# A minibinder against a Streptomyces GNAT family N-acetyltransferase

The binder covered a largely nonpolar stretch of helix and loop on a Streptomyces GNAT family N-acetyltransferase, bordered by aspartates and arginines. Two helices of the 85-residue binder lay against this surface.

Target sequence: MPEIDLSDRSDPSPRIRIGRARFRDVDSFVDLLSLVNPGHPVPPLVLTALALRPGRLTHGDCLCLIARSGDRVVGALMASPPRWTDTHPLRPSLVRSVLYIGGVAVASGHRSHGIATGLLNMAEQHGRHAGLRLLTLEHPPAMTEFYTRLGYSAGQERLIVALPGPALQERKMPGHLSAVKRLDLGVGLATVPGAPAAIVTDLLPGCSLPPSARYRNGRLVT

Starting binder: DGEFFSEYLKKLKKAVKKSFKWIEKSKGSPHIKRQQLEYLYSDVKRAVEKLLYYAKDEKEREEVLEFFEEFLEELDKAWKKVNKE

Here is the predicted structure of the unmutated complex.
Amino acid sequence: MPEIDLSDRSDPSPRIRIGRARFRDVDSFVDLLSLVNPGHPVPPLVLTALALRPGRLTHGDCLCLIARSGDRVVGALMASPPRWTDTHPLRPSLVRSVLYIGGVAVASGHRSHGIATGLLNMAEQHGRHAGLRLLTLEHPPAMTEFYTRLGYSAGQERLIVALPGPALQERKMPGHLSAVKRLDLGVGLATVPGAPAAIVTDLLPGCSLPPSARYRNGRLVT
Amino acid sequence: DGEFFSEYLKKLKKAVKKSFKWIEKSKGSPHIKRQQLEYLYSDVKRAVEKLLYYAKDEKEREEVLEFFEEFLEELDKAWKKVNKE
């Protein structure tokens, strides 16, 4: 019987590796995201993004990230242009500026190991590299401090964005709050009298607010 | 490989079918359901545009266009059903 000499040449615990999901990850990706959004189908464009897997995030595309512990998928993040951009006349400009993080899920038993933070940081890196200026998301109230520590303006009653023409005011999921993170110092967050949330300004050229701006009867008035 | 492309389209068709069912079962008003159908159209149209851009040959292009034609037929049926509510 041959003798085998074994040497331990690896870390006793696997490192967490975060990167873009591949098409072969689709079932694990969908299963994890179903934990935070039961019953919601994965958008068809996500399947296409997994199949094509471009080297960089391109404007208007989905970003799909996965976290692995060894060979096991333990986290997932999905990001895409916000739905309010889909029919907006300025969509070509908006998809170059803003990205919505639609889901962040971490497997049970791995949640205290910084996986969600790692996924969010990687999404931010991809967004900055693509020249995006703003990240948006919705979160349960209990997560307000978590996102605040990550540099988000979190805990907002809604998303309000100053745009050419009428300002955007998007209703959030019931029971959720809005958060934004500026990736570009040229984007502003303004406190306006009467507003239920800070207003994102200068997301696009010409979207500053004058000092006289106020929020009345559910509308931004200048 | 044609087997991979066919399996991808099969998964995409299944996801679209689930999306139509989810919209039909949702608690939203007809206005909200129409908006959800518009979002689905937008997602699928953009997916088809990307697939056509990356298609390697005429067989792959034809399969993508067949999928899109079938999708548009199902979208029209769903749209009409919501408008009767």

Nothing was measured in the lab, so every structure and outcome here is a computed prediction. Each mutant was made from the working design, the best binder up to that point, and compared with it.

## Trp22Tyr + Ser42Lys + Asp43Ile

Binder Trp22, in the first helix, lay against target His40 and Pro41 and hydrogen-bonded to the Gly39 backbone. In the second helix, Ser42 grazed target Asp86, while Asp43 touched target Pro44 and Leu45 and formed a salt bridge with Arg83.

Together, these changes were predicted to strongly disfavor binding. The mutant could not be placed reliably, leaving no new contacts to read. Losing the aspartate while adding a lysine may have suited the area near target Arg83 poorly.

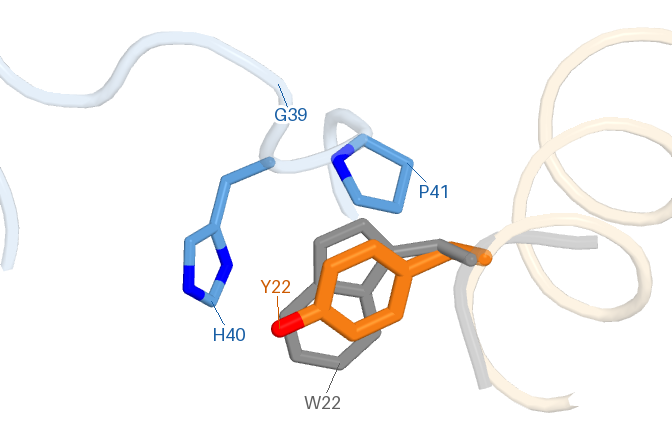
Trp22Tyr is laid onto the earlier pose beside target Gly39, His40 and Pro41, with the old side chain gray, the new one orange and target residues blue. In every panel, a dashed line is a polar contact in that particular model; some don't hold up in repeat predictions, and the text doesn't count them.

## Leu12Ser + Leu40Gln

Binder Leu12 and Leu40, one from each contacting helix, both rested on target Pro44.

The binder with these changes underperformed the working design in the prediction. Ser12 only brushed target Leu47, and Gln40 hardly reached Pro44. A proline ring offers a nonpolar face, which the polar replacements probably covered less well.

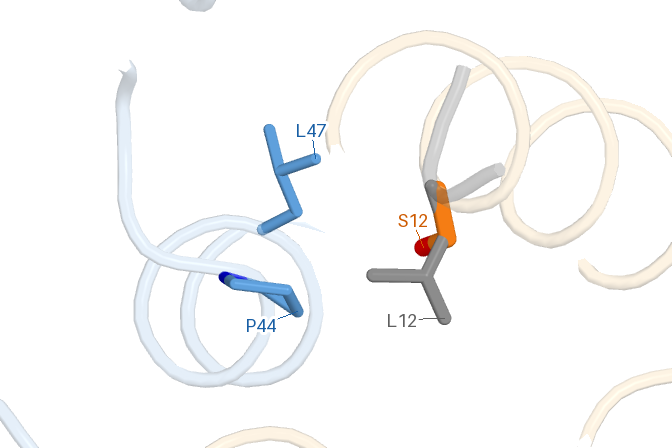
Leu12Ser is shown with target Pro44 and Leu47.

## Tyr8Gln + Ala15Leu + Asp43Met

In the binder's first helix, Tyr8 contacted target Phe23, Leu47, Thr48 and Ala51, with a hydrogen bond to Thr48, and Ala15 lightly touched target Val42 and Leu47. Binder Asp43 paired with target Arg83.

This mutant's modelled grip was far looser than before, and no dependable pose emerged. A polar residue on a greasy patch, crowding at position 15 and the loss of the aspartate were all possible causes.

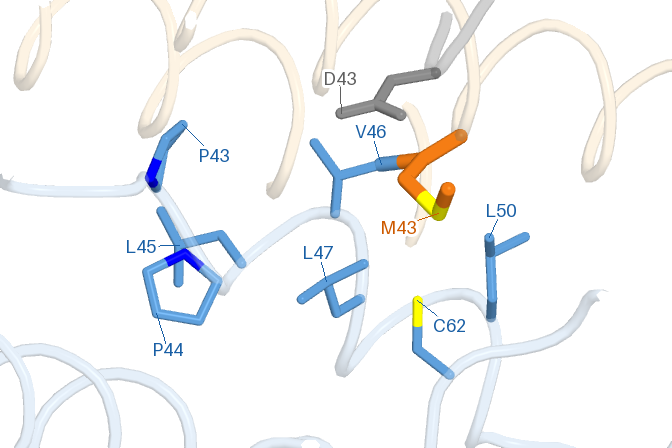
Asp43Met is shown among target Pro43, Pro44, Leu45, Val46, Leu47, Leu50 and Cys62.

## Tyr8Asn + Tyr54Ala

Binder Tyr8 covered the patch around target Phe23, and Tyr54, in the second helix, leaned on target Leu52.

Given these changes, the model expected diminished binding. The binder shifted, bringing Asn8 to target Leu52, while Ala54 had no lasting contact. Binder Phe4 left target Phe23, and Lys18 replaced Lys11 as the partner of target Asp27. The two rings had probably helped hold the original position.

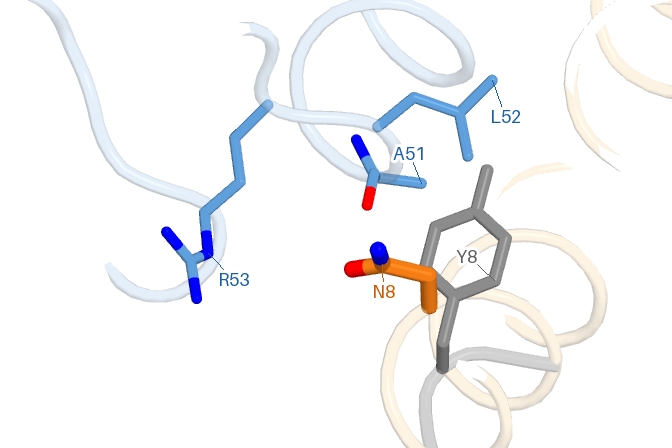
Tyr8Asn is shown near target Ala51, Leu52 and Arg53, with the old binder laid onto the new pose.

## Leu12Val + Tyr39Leu + Ala47Thr

Binder Leu12 sat on target Pro44. In the second helix, Tyr39 lay against target Arg83 and Asp86, and Ala47 skimmed target Leu45 and Thr48.

With these changes in place, the binder was predicted to fall far short of the working design. Its placement was too uncertain for contacts to explain why. Valine and threonine both favor helices less than the residues they replaced, and leucine lacks tyrosine's flat ring, so any of the three could have contributed.

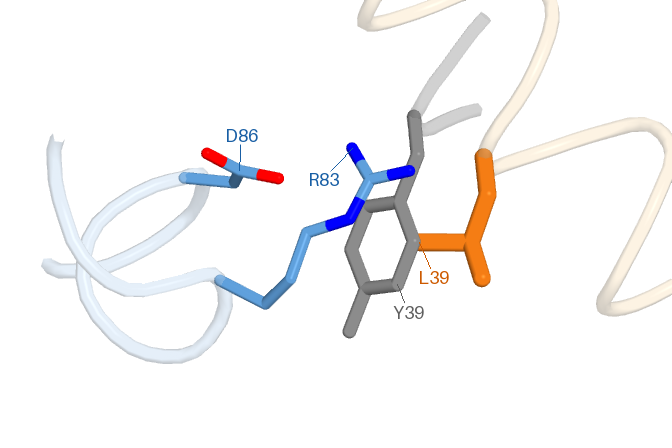
Tyr39Leu is shown with target Arg83 and Asp86.

## Tyr8Leu + Gly28Leu + Ile32Glu

Binder Tyr8 spanned the patch from target Phe23 to Thr48. Gly28, in a binder loop, and Ile32, in the second helix, had no regular contact with the target.

This combination was predicted to strongly favor binding, and it became the working design. Leu8 touched target Phe23 and Ala51, while Leu28 and Glu32 stayed clear of the interface. Binder Lys18 gained contact with target Pro41, and Asp43 hydrogen-bonded to the target's Leu45 backbone.

The tyrosine's hydrogen bond was evidently dispensable. A compact nonpolar side chain may have seated the helices better, consistent with the poor showing of glutamine and asparagine here, though the other two changes could have helped indirectly.

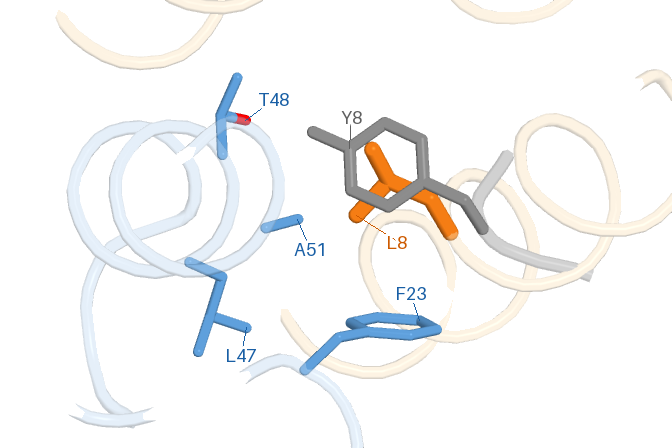
Tyr8Leu is shown with target Phe23, Leu47, Thr48 and Ala51.

## Phe4Met + Asp43Asn

Near the binder's N-terminus, Phe4 lay on target Phe23 and Ala51. Binder Asp43 nestled against target Pro43, Pro44 and Leu45, with its backbone hydrogen bond and its salt bridge to Arg83.

The binder with this pair badly underperformed the working design in the model. Met4 lost steady contact, and binder Glu7 and Leu8 came away from target Phe23. Asn43 kept the hydrogen bond, but the salt bridge to target Arg83 passed to binder Glu38. Losing the ring, the charge or both may have unseated the binder.

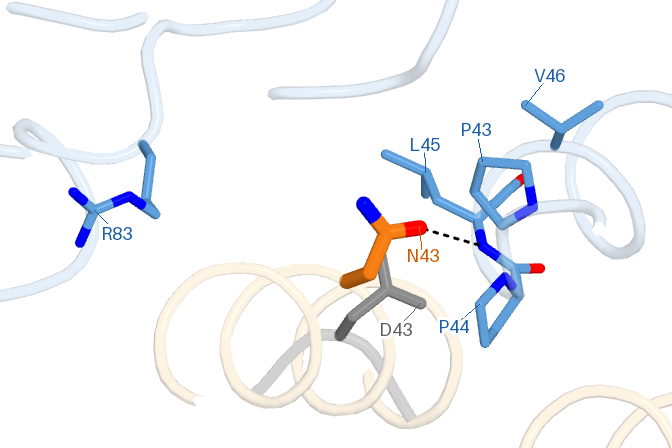
Asp43Asn is shown with target Pro43, Pro44, Leu45, Val46 and Arg83.

## Phe4Met + Ala47Pro

Binder Phe4 covered target Phe23 and Ala51, while Ala47, midway along the second helix, now fitted against target Leu45 and Thr48.

The predicted grip was much looser than before. Met4 kept the phenylalanine's partners this time, and Pro47 added target Pro44. However, binder Leu40 left target Pro44, and Asp43 lost its backbone hydrogen bond. Proline cannot donate a helical hydrogen bond and may have distorted the helix, although Phe4Met, shared with the previous mutant, also remained suspect.

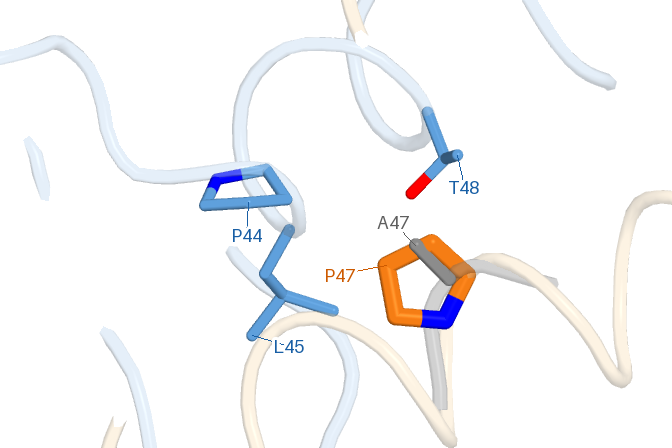
Ala47Pro is shown with target Pro44, Leu45 and Thr48.

## Glu7Arg + Ser42Glu

Binder Glu7, in the first helix, touched target Phe23, and Ser42 only just reached target Asp86.

Given this pair, the model expected improved binding, and both changes were carried forward. Arg7 stayed on target Phe23, while the longer Glu42 reached target Asp86 and Thr87. A positive charge plausibly suited the vicinity of target Asp27. Glutamate also favors helices more than serine, perhaps offsetting its unpromising position beside an aspartate.

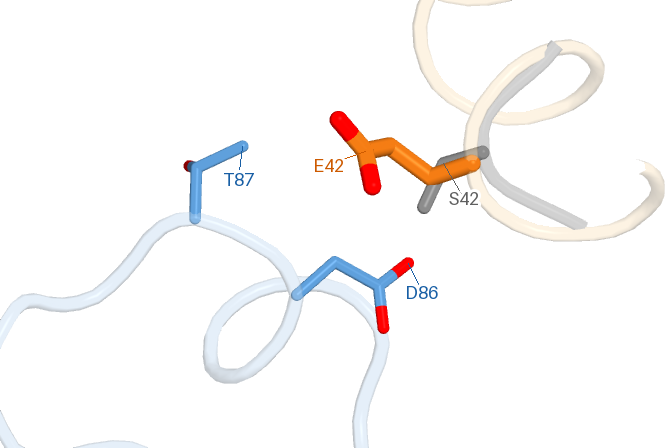
Ser42Glu is shown with target Asp86 and Thr87.

## Lys11Phe + Leu12Asn

Binder Lys11 stretched over target Phe23 and Val26 to form a salt bridge with Asp27. Its neighbor Leu12 contacted target Pro44 and Leu47.

With these changes in place, the binder was predicted to underperform the working design. Phe11 kept only target Val26, and binder Arg7 took over the bridge to Asp27. Asn12 stayed on target Pro44 and hydrogen-bonded to Thr48 but lost Leu47, and binder Leu40 left Pro44. As with serine, a polar residue at position 12 seemed a poor trade, though the phenylalanine may have contributed.

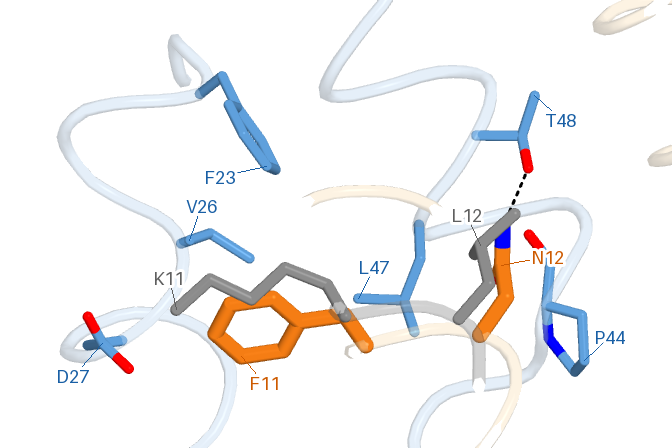
Lys11Phe + Leu12Asn is shown with target Phe23, Val26, Asp27, Pro44, Leu47 and Thr48.

## Trp22His + Glu42Met

Binder Trp22 lay along the target loop from Gly39 to Pro41, and Glu42 touched target Asp86 and Thr87.

These changes had a roughly neutral influence on predicted binding and were not kept. His22 lost target Pro41 but touched Gly39 and His40, hydrogen-bonding to the Gly39 backbone. Met42 retained target Asp86. Apparently neither the large ring nor the negative charge was essential.

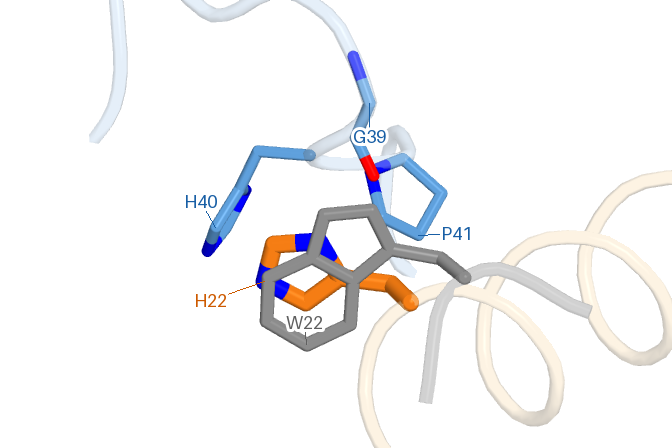
Trp22His is shown with target Gly39, His40 and Pro41.

## Lys11Leu + Glu38Ile

Binder Lys11 still contacted target Phe23, Val26 and Asp27. Glu38, in the second helix, had no consistent partner on the target.

The binder with this pair was predicted to outbind the working design, and replaced it. Leu11 rested on target Val26, and Ile38 grazed Thr87. Binder Ala15 gained contact with target Pro44, and Tyr39 with target Asp86.

Leucine probably suited the nonpolar valine, while binder Arg7 could supply the charge for target Asp27. Phenylalanine had reached the same valine, but it was bulkier and came with Leu12Asn. The share owed to Ile38 remained unknown.

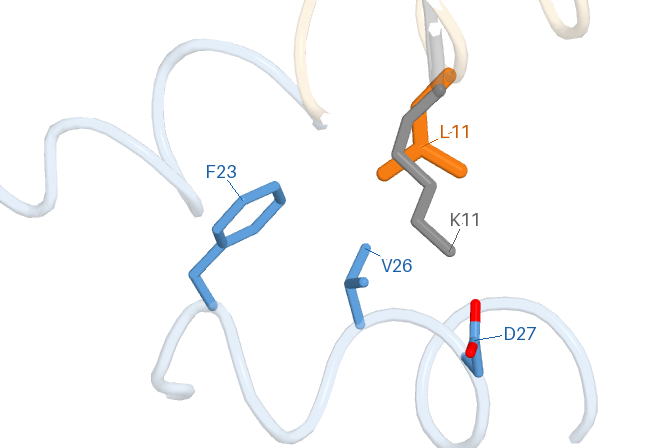
Lys11Leu is shown with target Phe23, Val26 and Asp27.

## Leu12Ile + Ser19Thr

In the binder's first helix, Leu12 contacted target Pro44 and Leu47, and Ser19 brushed target Pro41.

The modelled grip was about as tight as before, so the working design stood. Ile12 kept the same partners, and Thr19 remained a glancing contact. A nonpolar side chain of leucine's size appeared sufficient at position 12.

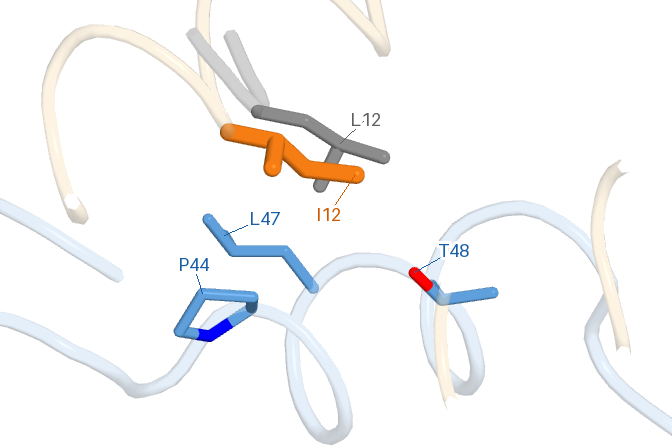
Leu12Ile is shown with target Pro44, Leu47 and Thr48.

## Trp22Arg + Tyr41Phe + Glu69Lys

Binder Trp22 covered target Gly39 to Pro41 and now hydrogen-bonded to His40. Tyr41, in the second helix, and Glu69, in the third, made no sustained target contact.

Given these changes, the model expected essentially unaltered binding, and none was adopted. Arg22 touched only target His40, while Phe41 and Lys69 stayed off the interface. The tryptophan's extra contacts seemed to add little.

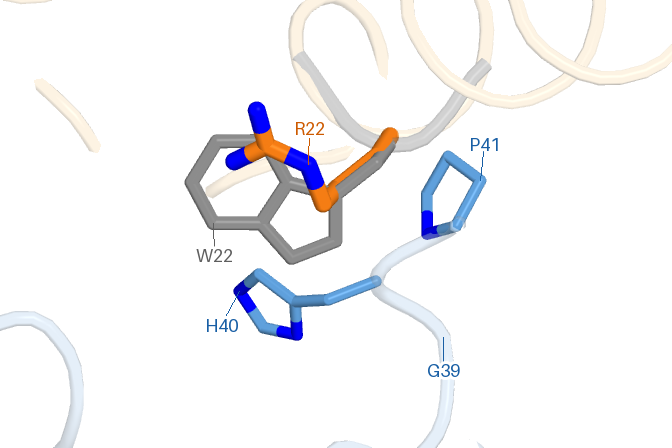
Trp22Arg is shown with target Gly39, His40 and Pro41.

## Leu12Ile + Trp22Arg

Binder Leu12 sat against target Pro44 and Leu47, and Trp22 against the target's Gly39 to Pro41 loop.

With both changes in place, the binder roughly matched the working design in the prediction, and neither was kept. Ile12 preserved leucine's contacts, and Arg22 reached target Gly39 and His40, again suggesting that both substitutions were tolerated.

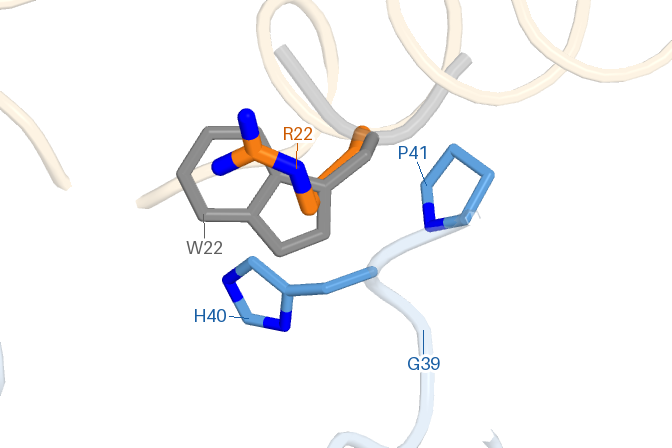
Trp22Arg is shown beside target Gly39, His40 and Pro41.

## The resulting design

The best design carried Glu7Arg + Tyr8Leu + Lys11Leu + Gly28Leu + Ile32Glu + Glu38Ile + Ser42Glu. It was predicted to bind far better than the starting binder, with a confidently modelled interface.

Final binder: DGEFFSRLLKLLKKAVKKSFKWIEKSKLSPHEKRQQLIYLYEDVKRAVEKLLYYAKDEKEREEVLEFFEEFLEELDKAWKKVNKE

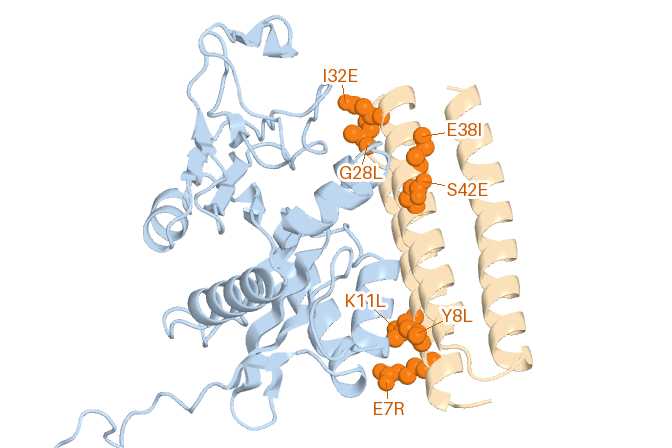
The final complex is shown with the target pale blue, the binder pale orange and side chains that differ from the start as orange spheres.

## What the predictions favor on this target

The predictions favored nonpolar cover from the binder's first helix: Phe4 and Leu8 on target Phe23 and Ala51, Leu11 on Val26, and leucine or isoleucine at position 12 on Pro44 and Leu47. Alongside these, binder Arg7 formed a salt bridge with target Asp27.

In the second helix, they favored keeping Asp43, which in the final model hydrogen-bonded to the target's Leu45 backbone but no longer bridged to Arg83, and a small Ala47 against target Leu45 and Thr48. Binder Tyr39 lay on target Arg83 and Asp86, and Tyr54 on Leu52. Binder Arg46 and Lys50, never varied, paired with target Asp86 and Asp61. Position 22 tolerated histidine or arginine, and position 42 glutamate or methionine.

The predictions argued against polar residues at binder positions 8 and 12, methionine at 4, any tested replacement of Asp43, and threonine or proline at 47. Every mutant combined changes, so these preferences were inferred from patterns rather than isolated effects.